# A nanobody against the CapF C-terminal domain

The surface this nanobody covers is a patch of beta strands, flanked by loops that carry acidic side chains. It belongs to a Bacteroidota protein containing the C-terminal domain of the capsular polysaccharide assembling protein CapF. Nothing here rests on binding measurements: every structure and every effect is a prediction.

Target sequence: MKITPLDSFSRDDRGYISEYTHERTGQHLIVFSKAGAVRGGHYHKGLSPSKDPEITILLSGTCTFTWRLAGELDSQSAQVVAPARVEVPPGVWHALYADTDTSFIEMNSLDEHVADTFYEE

Starting nanobody: QVQLQESGGGLVAAGGSLRLSCAASGNIHRMASLGWYRQAPGKERELVASIIVGVFTQYADSVKGRFTISRDNAKNTVYLAMASLKPEDTAVYYCAAKVWKRGGSWGNPPGVYDYWGQGTQVTVSS

The predicted pose of the binder on its target:
Amino acid sequence: MKITPLDSFSRDDRGYISEYTHERTGQHLIVFSKAGAVRGGHYHKGLSPSKDPEITILLSGTCTFTWRLAGELDSQSAQVVAPARVEVPPGVWHALYADTDTSFIEMNSLDEHVADTFYEE
Amino acid sequence: QVQLQESGGGLVAAGGSLRLSCAASGNIHRMASLGWYRQAPGKERELVASIIVGVFTQYADSVKGRFTISRDNAKNTVYLAMASLKPEDTAVYYCAAKVWKRGGSWGNPPGVYDYWGQGTQVTVSS
């Protein structure tokens, strides 16, 4: 799992400007989560190219990612502050907790997500 | 099916301490959340404490600073450490677990817990 803060070109009383690299065309998900919301609790197998790796761009707010290799007992956590890029490899179980209201883009369609999303038994 | 069994309840004097345990038959590290609820006679069941995604703890305002929720994944056990007990803490205490729903697109909705223990009585004498 790789978390990369995005550079800010400017920061002042109005906010900031940052860039991210678009790497995938087609439909992307836009996800808004209220503070306290939990998402994920799953992993991907890389059946879709858009899940090898999964790429998330955190646009606003702060969330905590929790992850581990699928089947392992204990997890790691890191707080992610927008703007940031998050890469999740196949076989990595992960969950997101919204510390604040958050918005993110996930670089895959809904169909790609559904087709390559798995839960532990 | 996950089975949950509470233990450690009993009678305790005000100002005292108690530790509740909840033995689970399944892997608690895979749960979306784990929690303790309580129900006093004539009252609705209320959340006491929860662990969300194994990391975030939440507490009812009435127990903050006095109660601590924890877990031991290797032992499949959830704990509630209760200190500075008050008569108002008298209730049946329930352990609960929420699983990640299969086939969900983005994870579980908030709300209802999927599995519940039978409860353990805590009585705090004045």

Numbering runs sequentially along each chain, with no antibody scheme. Each step is made on the best design so far, called the template, and compared with it.

## Around CDR1 and the base of CDR3

When it comes to K98L, predicted binding gets worse. The binder's Lys98, in CDR3, makes no steady target contact, yet with leucine there is no reliable docking pose. The contacts don't explain this, though lysine may help shape the loop. The starting design remains the template.

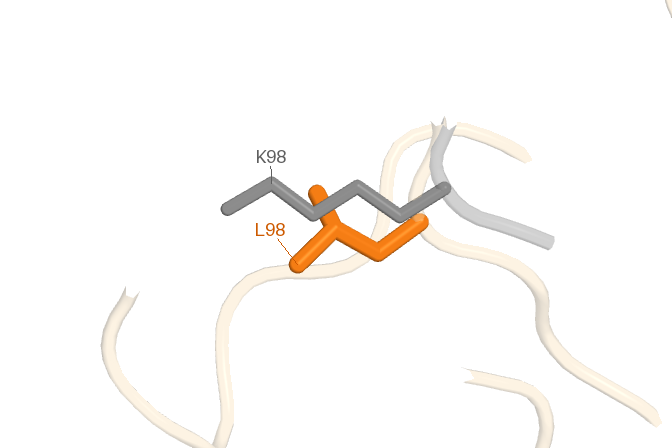
K98L, with no target residue near enough to draw; in the close-ups, the old side chain is gray, the new one orange and target residues blue. These views use one predicted model apiece and draw its polar contacts as dashes; some don't hold up in repeat predictions, and the text doesn't count them.

The H29Y variant's predicted affinity sinks below the template's. His29 in CDR1 rests against the target's Leu73, whereas the tyrosine variant cannot be placed with confidence. The longer ring may fit poorly beside that loop, and histidine stays.

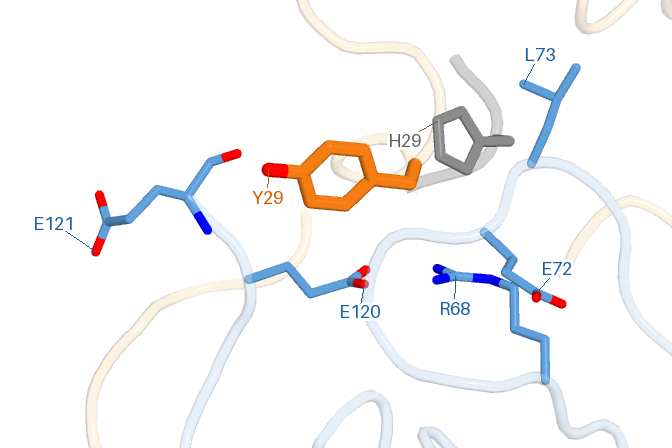
H29Y laid onto the earlier pose, with target residues Arg68, Glu72, Leu73, Glu120 and Glu121.

## The outer stretch of CDR3

W106A probably makes no difference to predicted binding. The binder's Trp106 lies against the target's Leu29 and Leu110, while alanine only grazes Val38, Gly40 and Tyr119. That hydrophobic contact seems to contribute little overall. The template is unchanged.

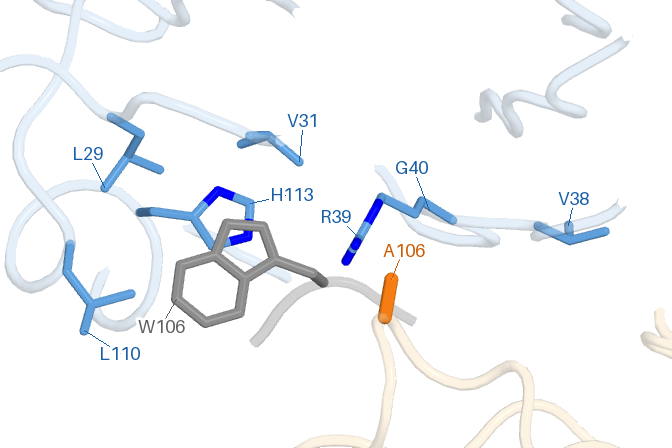
W106A, with target residues including Leu29, Val38, Gly40 and Leu110.

With W106Y, modelled binding stays about where it was. Tyrosine keeps the target's Leu29, meets Arg39 and His113, packs against and hydrogen-bonds to Glu106, and forms a backbone hydrogen bond with Gly40. Polar groups must shed water to pair up, which may be why the new contacts bring no clear gain. Trp106 stays.

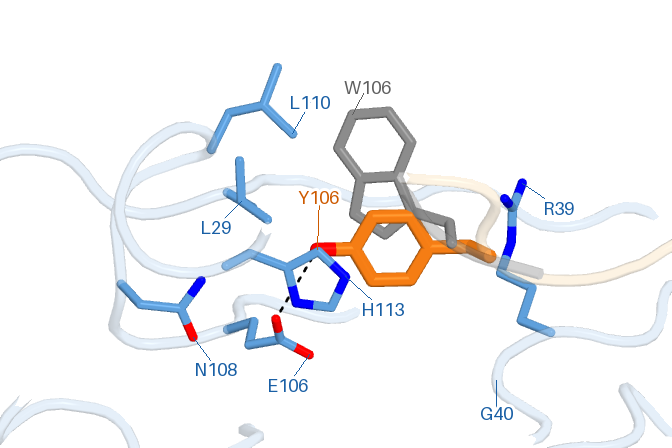
W106Y, with target residues including Leu29, Arg39, Gly40, Glu106 and His113.

## Where CDR2 and CDR3 meet the target

The V55Y variant's computed affinity falls below the template's. Val55 in CDR2 just brushes the target's Thr66 and Ser77, and tyrosine leaves the complex without a convincing pose. A light contact need not mean there is room for a ring. Valine is kept.

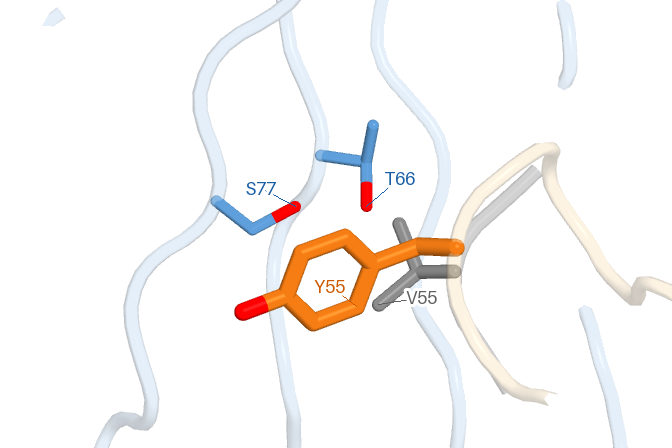
V55Y, with target residues Thr66 and Ser77.

G104F is expected to leave binding much the same. The backbone of Gly104 in CDR3 hydrogen-bonds to the target's Tyr119, while phenylalanine leans on Leu110 instead. This looks like an even trade, and it is not carried forward.

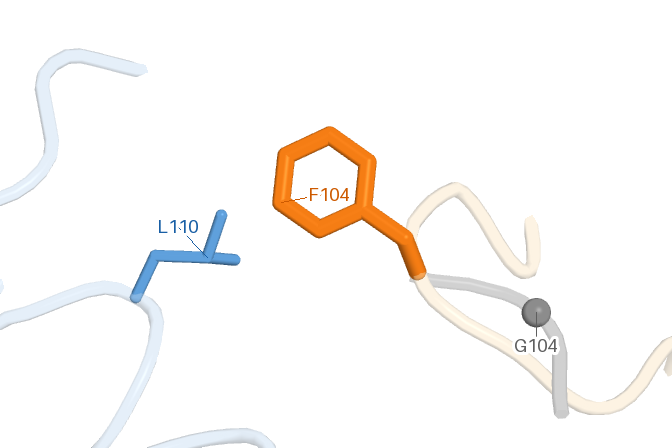
G104F, with the old binder laid onto the new pose and target residue Leu110.

As for V53G, predicted binding weakens. Val53 in CDR2 sits against the target's Val38, and with glycine no dependable pose emerges. Glycine removes the nonpolar side chain and loosens the backbone, and either could be costly. The template keeps valine.

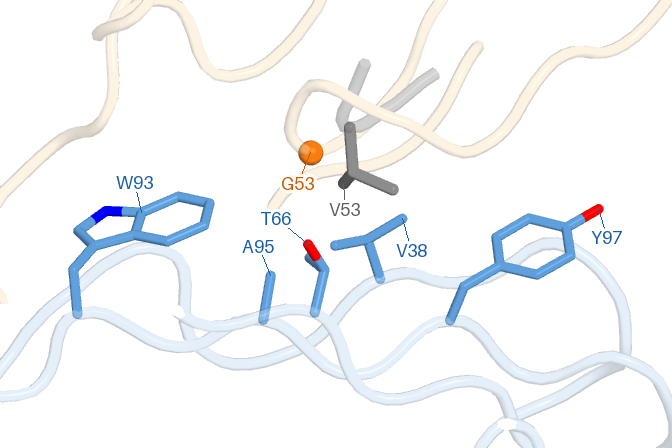
V53G, with target residues Val38, Thr66, Trp93, Ala95 and Tyr97.

The R102F variant's predicted affinity drops below the template's. Arg102 in CDR3 forms a salt bridge with the target's Glu121. Phenylalanine cannot pair with that charge, and the variant's placement becomes uncertain, so arginine remains.

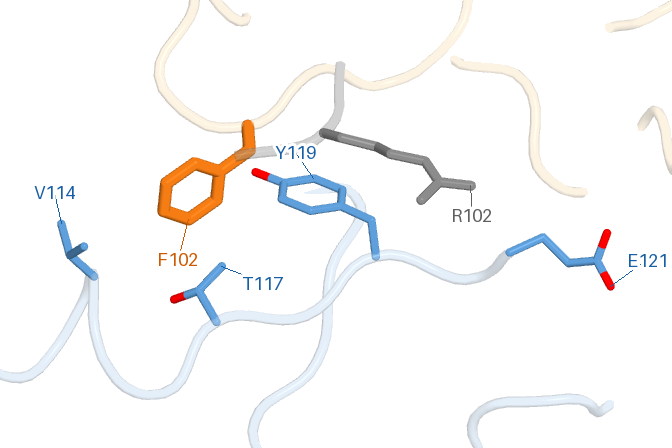
R102F, with target residues Val114, Thr117, Tyr119 and Glu121.

F56V probably improves binding in the model. At this CDR2 position, valine packs against the target's Thr64 and Tyr97 just as phenylalanine does, and the binder's Gln58 gains a hydrogen bond to Tyr97. The smaller side chain may let the loop settle more comfortably. This variant becomes the template.

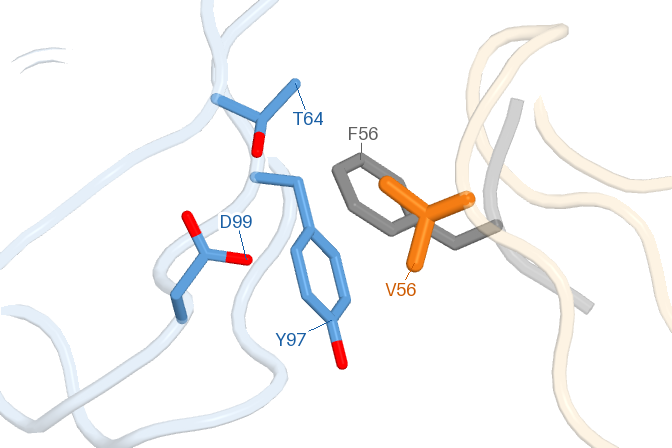
F56V, with target residues Thr64, Tyr97 and Asp99.

## CDR3 and the glycine loop

Turning to P109G, predicted binding holds about steady. Neither proline nor glycine has a lasting target contact at this CDR3 position, so proline's rigidity seems to matter little. The replacement is not adopted.

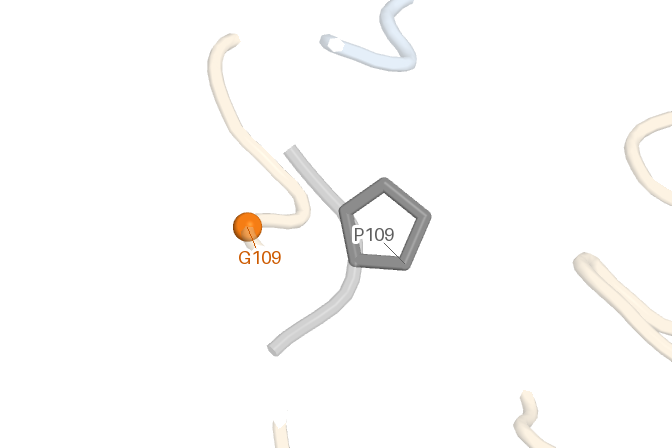
P109G, with the old binder laid onto the new pose and no target residue close enough to draw.

The W100F variant's expected affinity rises above the template's. The binder's Trp100 covers the target's Val38, Arg39, Gly40, Gly41, Trp93 and Ala95, and phenylalanine keeps all but Arg39. The framework's Asn73 also recovers a hydrogen bond to the target's Asp74 that the starting design has. Glycines leave backbone exposed for a flat ring to lie on, and the smaller ring may fit more neatly. W100F joins F56V in the template.

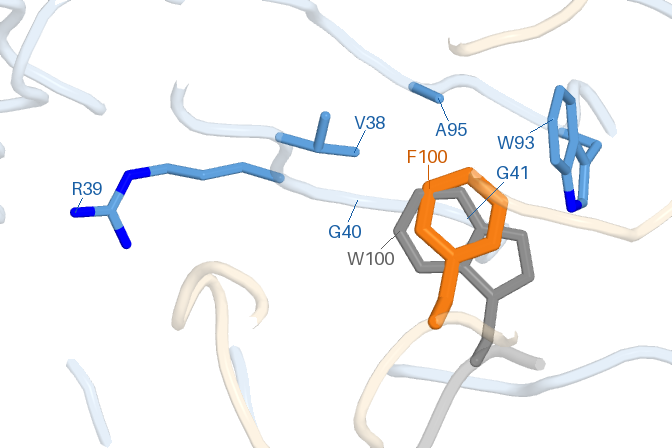
W100F, with target residues Val38, Arg39, Gly40, Gly41, Trp93 and Ala95.

A32F + R102F + G103N is predicted to impair binding severely. In the template, Ala32 in CDR1 skims the target's Val38, Arg102 now rests on Tyr119, and Gly103 lightly touches that same tyrosine. With larger residues at 32 and 103 and the charge at 102 gone, no credible pose is found. R102F is unfavorable alone in an earlier template, but the blame here cannot be divided. None is kept.

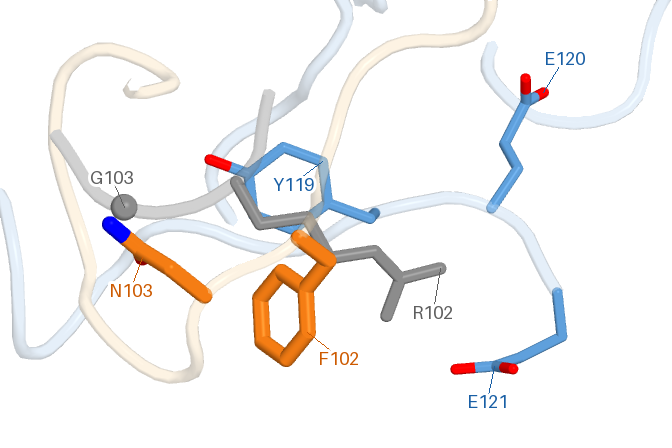
R102F and G103N laid onto the earlier pose, with target residues Tyr119, Glu120 and Glu121.

With F100L, computed binding gets much worse. Of the patch under the binder's Phe100, leucine holds only the target's Gly41. The binder also loses Arg30's salt bridge to Glu120 and the template's backbone hydrogen bond from Val53 to Thr66. Hydrophobicity alone seems insufficient: a flat ring here may position the other loops too. Phe100 stays.

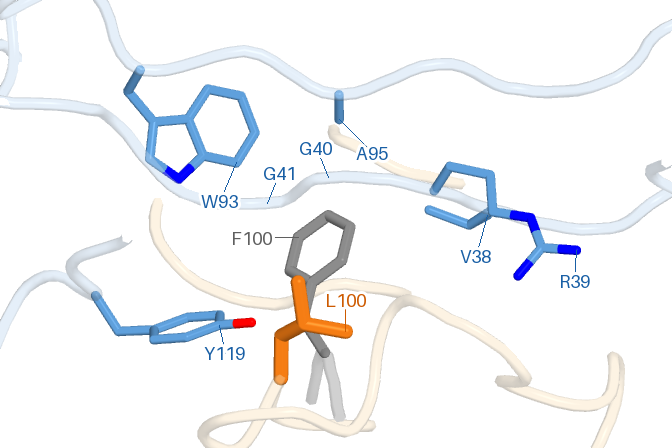
F100L, with target residues including Val38, Gly40, Gly41, Trp93 and Ala95.

## The strand face and its rim

The V53I + S105G + W106N variant's predicted affinity climbs above the template's. The binder's Val53 touches the target's Val38 and Ala95, whereas isoleucine lies across Thr64, Ala95, Leu96 and Tyr97, keeping the backbone hydrogen bond to Thr66. In CDR3, position 105 has no steady contact before or after, and Asn106 gives up tryptophan's by now faint contacts with Val38, Arg39 and Leu110. Fuller packing at 53 is a plausible cause, but no variant isolates it. All three enter the template.

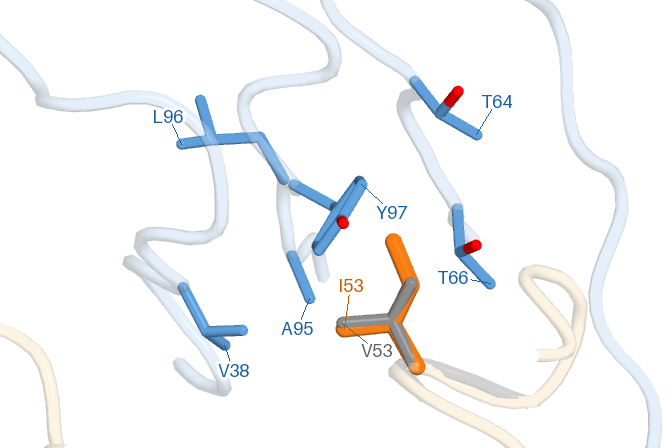
V53I, with target residues Val38, Thr64, Thr66, Ala95, Leu96 and Tyr97.

R102P probably weakens binding in the model. Proline rests on the target's Tyr119 as the binder's arginine does, so the contacts don't account for the loss. Like phenylalanine, it removes a positive charge near an acidic tail, which may be the common cause. Arginine is retained.

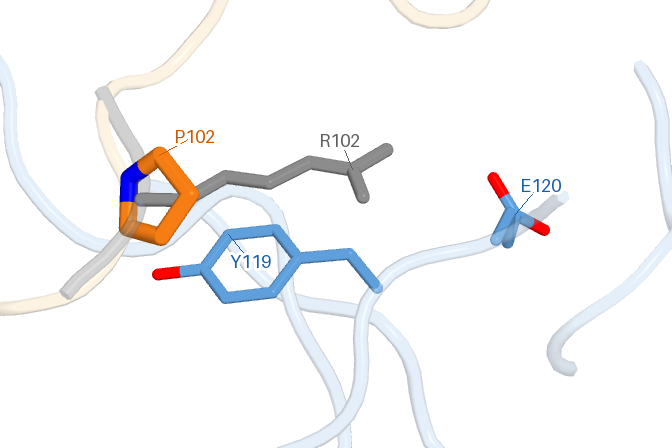
R102P, with target residues Tyr119 and Glu120.

## What this surface asks of a binder

The best design carries V53I + F56V + W100F + S105G + W106N. It is predicted to bind far better than the starting nanobody, with a confidently modelled interface.

Final nanobody: QVQLQESGGGLVAAGGSLRLSCAASGNIHRMASLGWYRQAPGKERELVASIIIGVVTQYADSVKGRFTISRDNAKNTVYLAMASLKPEDTAVYYCAAKVFKRGGGNGNPPGVYDYWGQGTQVTVSS

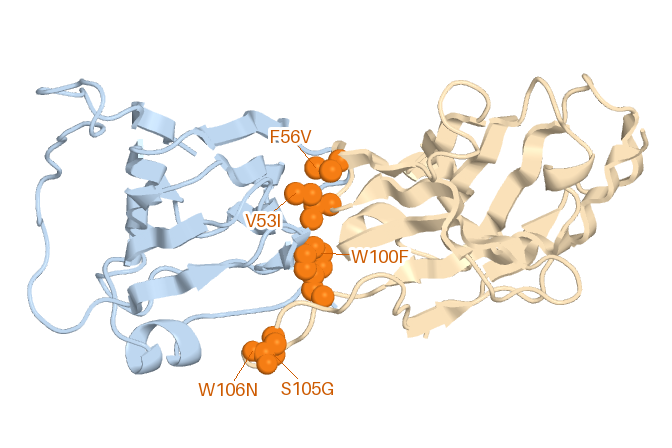
The whole final complex, with the target pale blue, the binder pale orange and side chains that differ from the start as orange spheres.

The predictions favor an aromatic ring at binder position 100, preferably phenylalanine, over the target's Val38, Gly40, Gly41, Trp93 and Ala95. In CDR2 they favor branched aliphatic side chains: Ile52, Ile53 and Val56 gather around the target's Tyr97, and Val55 meets Ser77. Hydrogen bonds from Gln58 to Tyr97 and from the Ile53 backbone to Thr66 accompany this packing.

At the rim, the favored design sets His29 and Asn73 against the target's Leu73, pairs Arg30 with Glu120, and rests Arg102 on Tyr119. Binder positions 104, 106 and 109 look tolerant. The models argue against tyrosine at 29 or 55, glycine at 53, leucine at 98 or 100, and phenylalanine or proline in place of Arg102.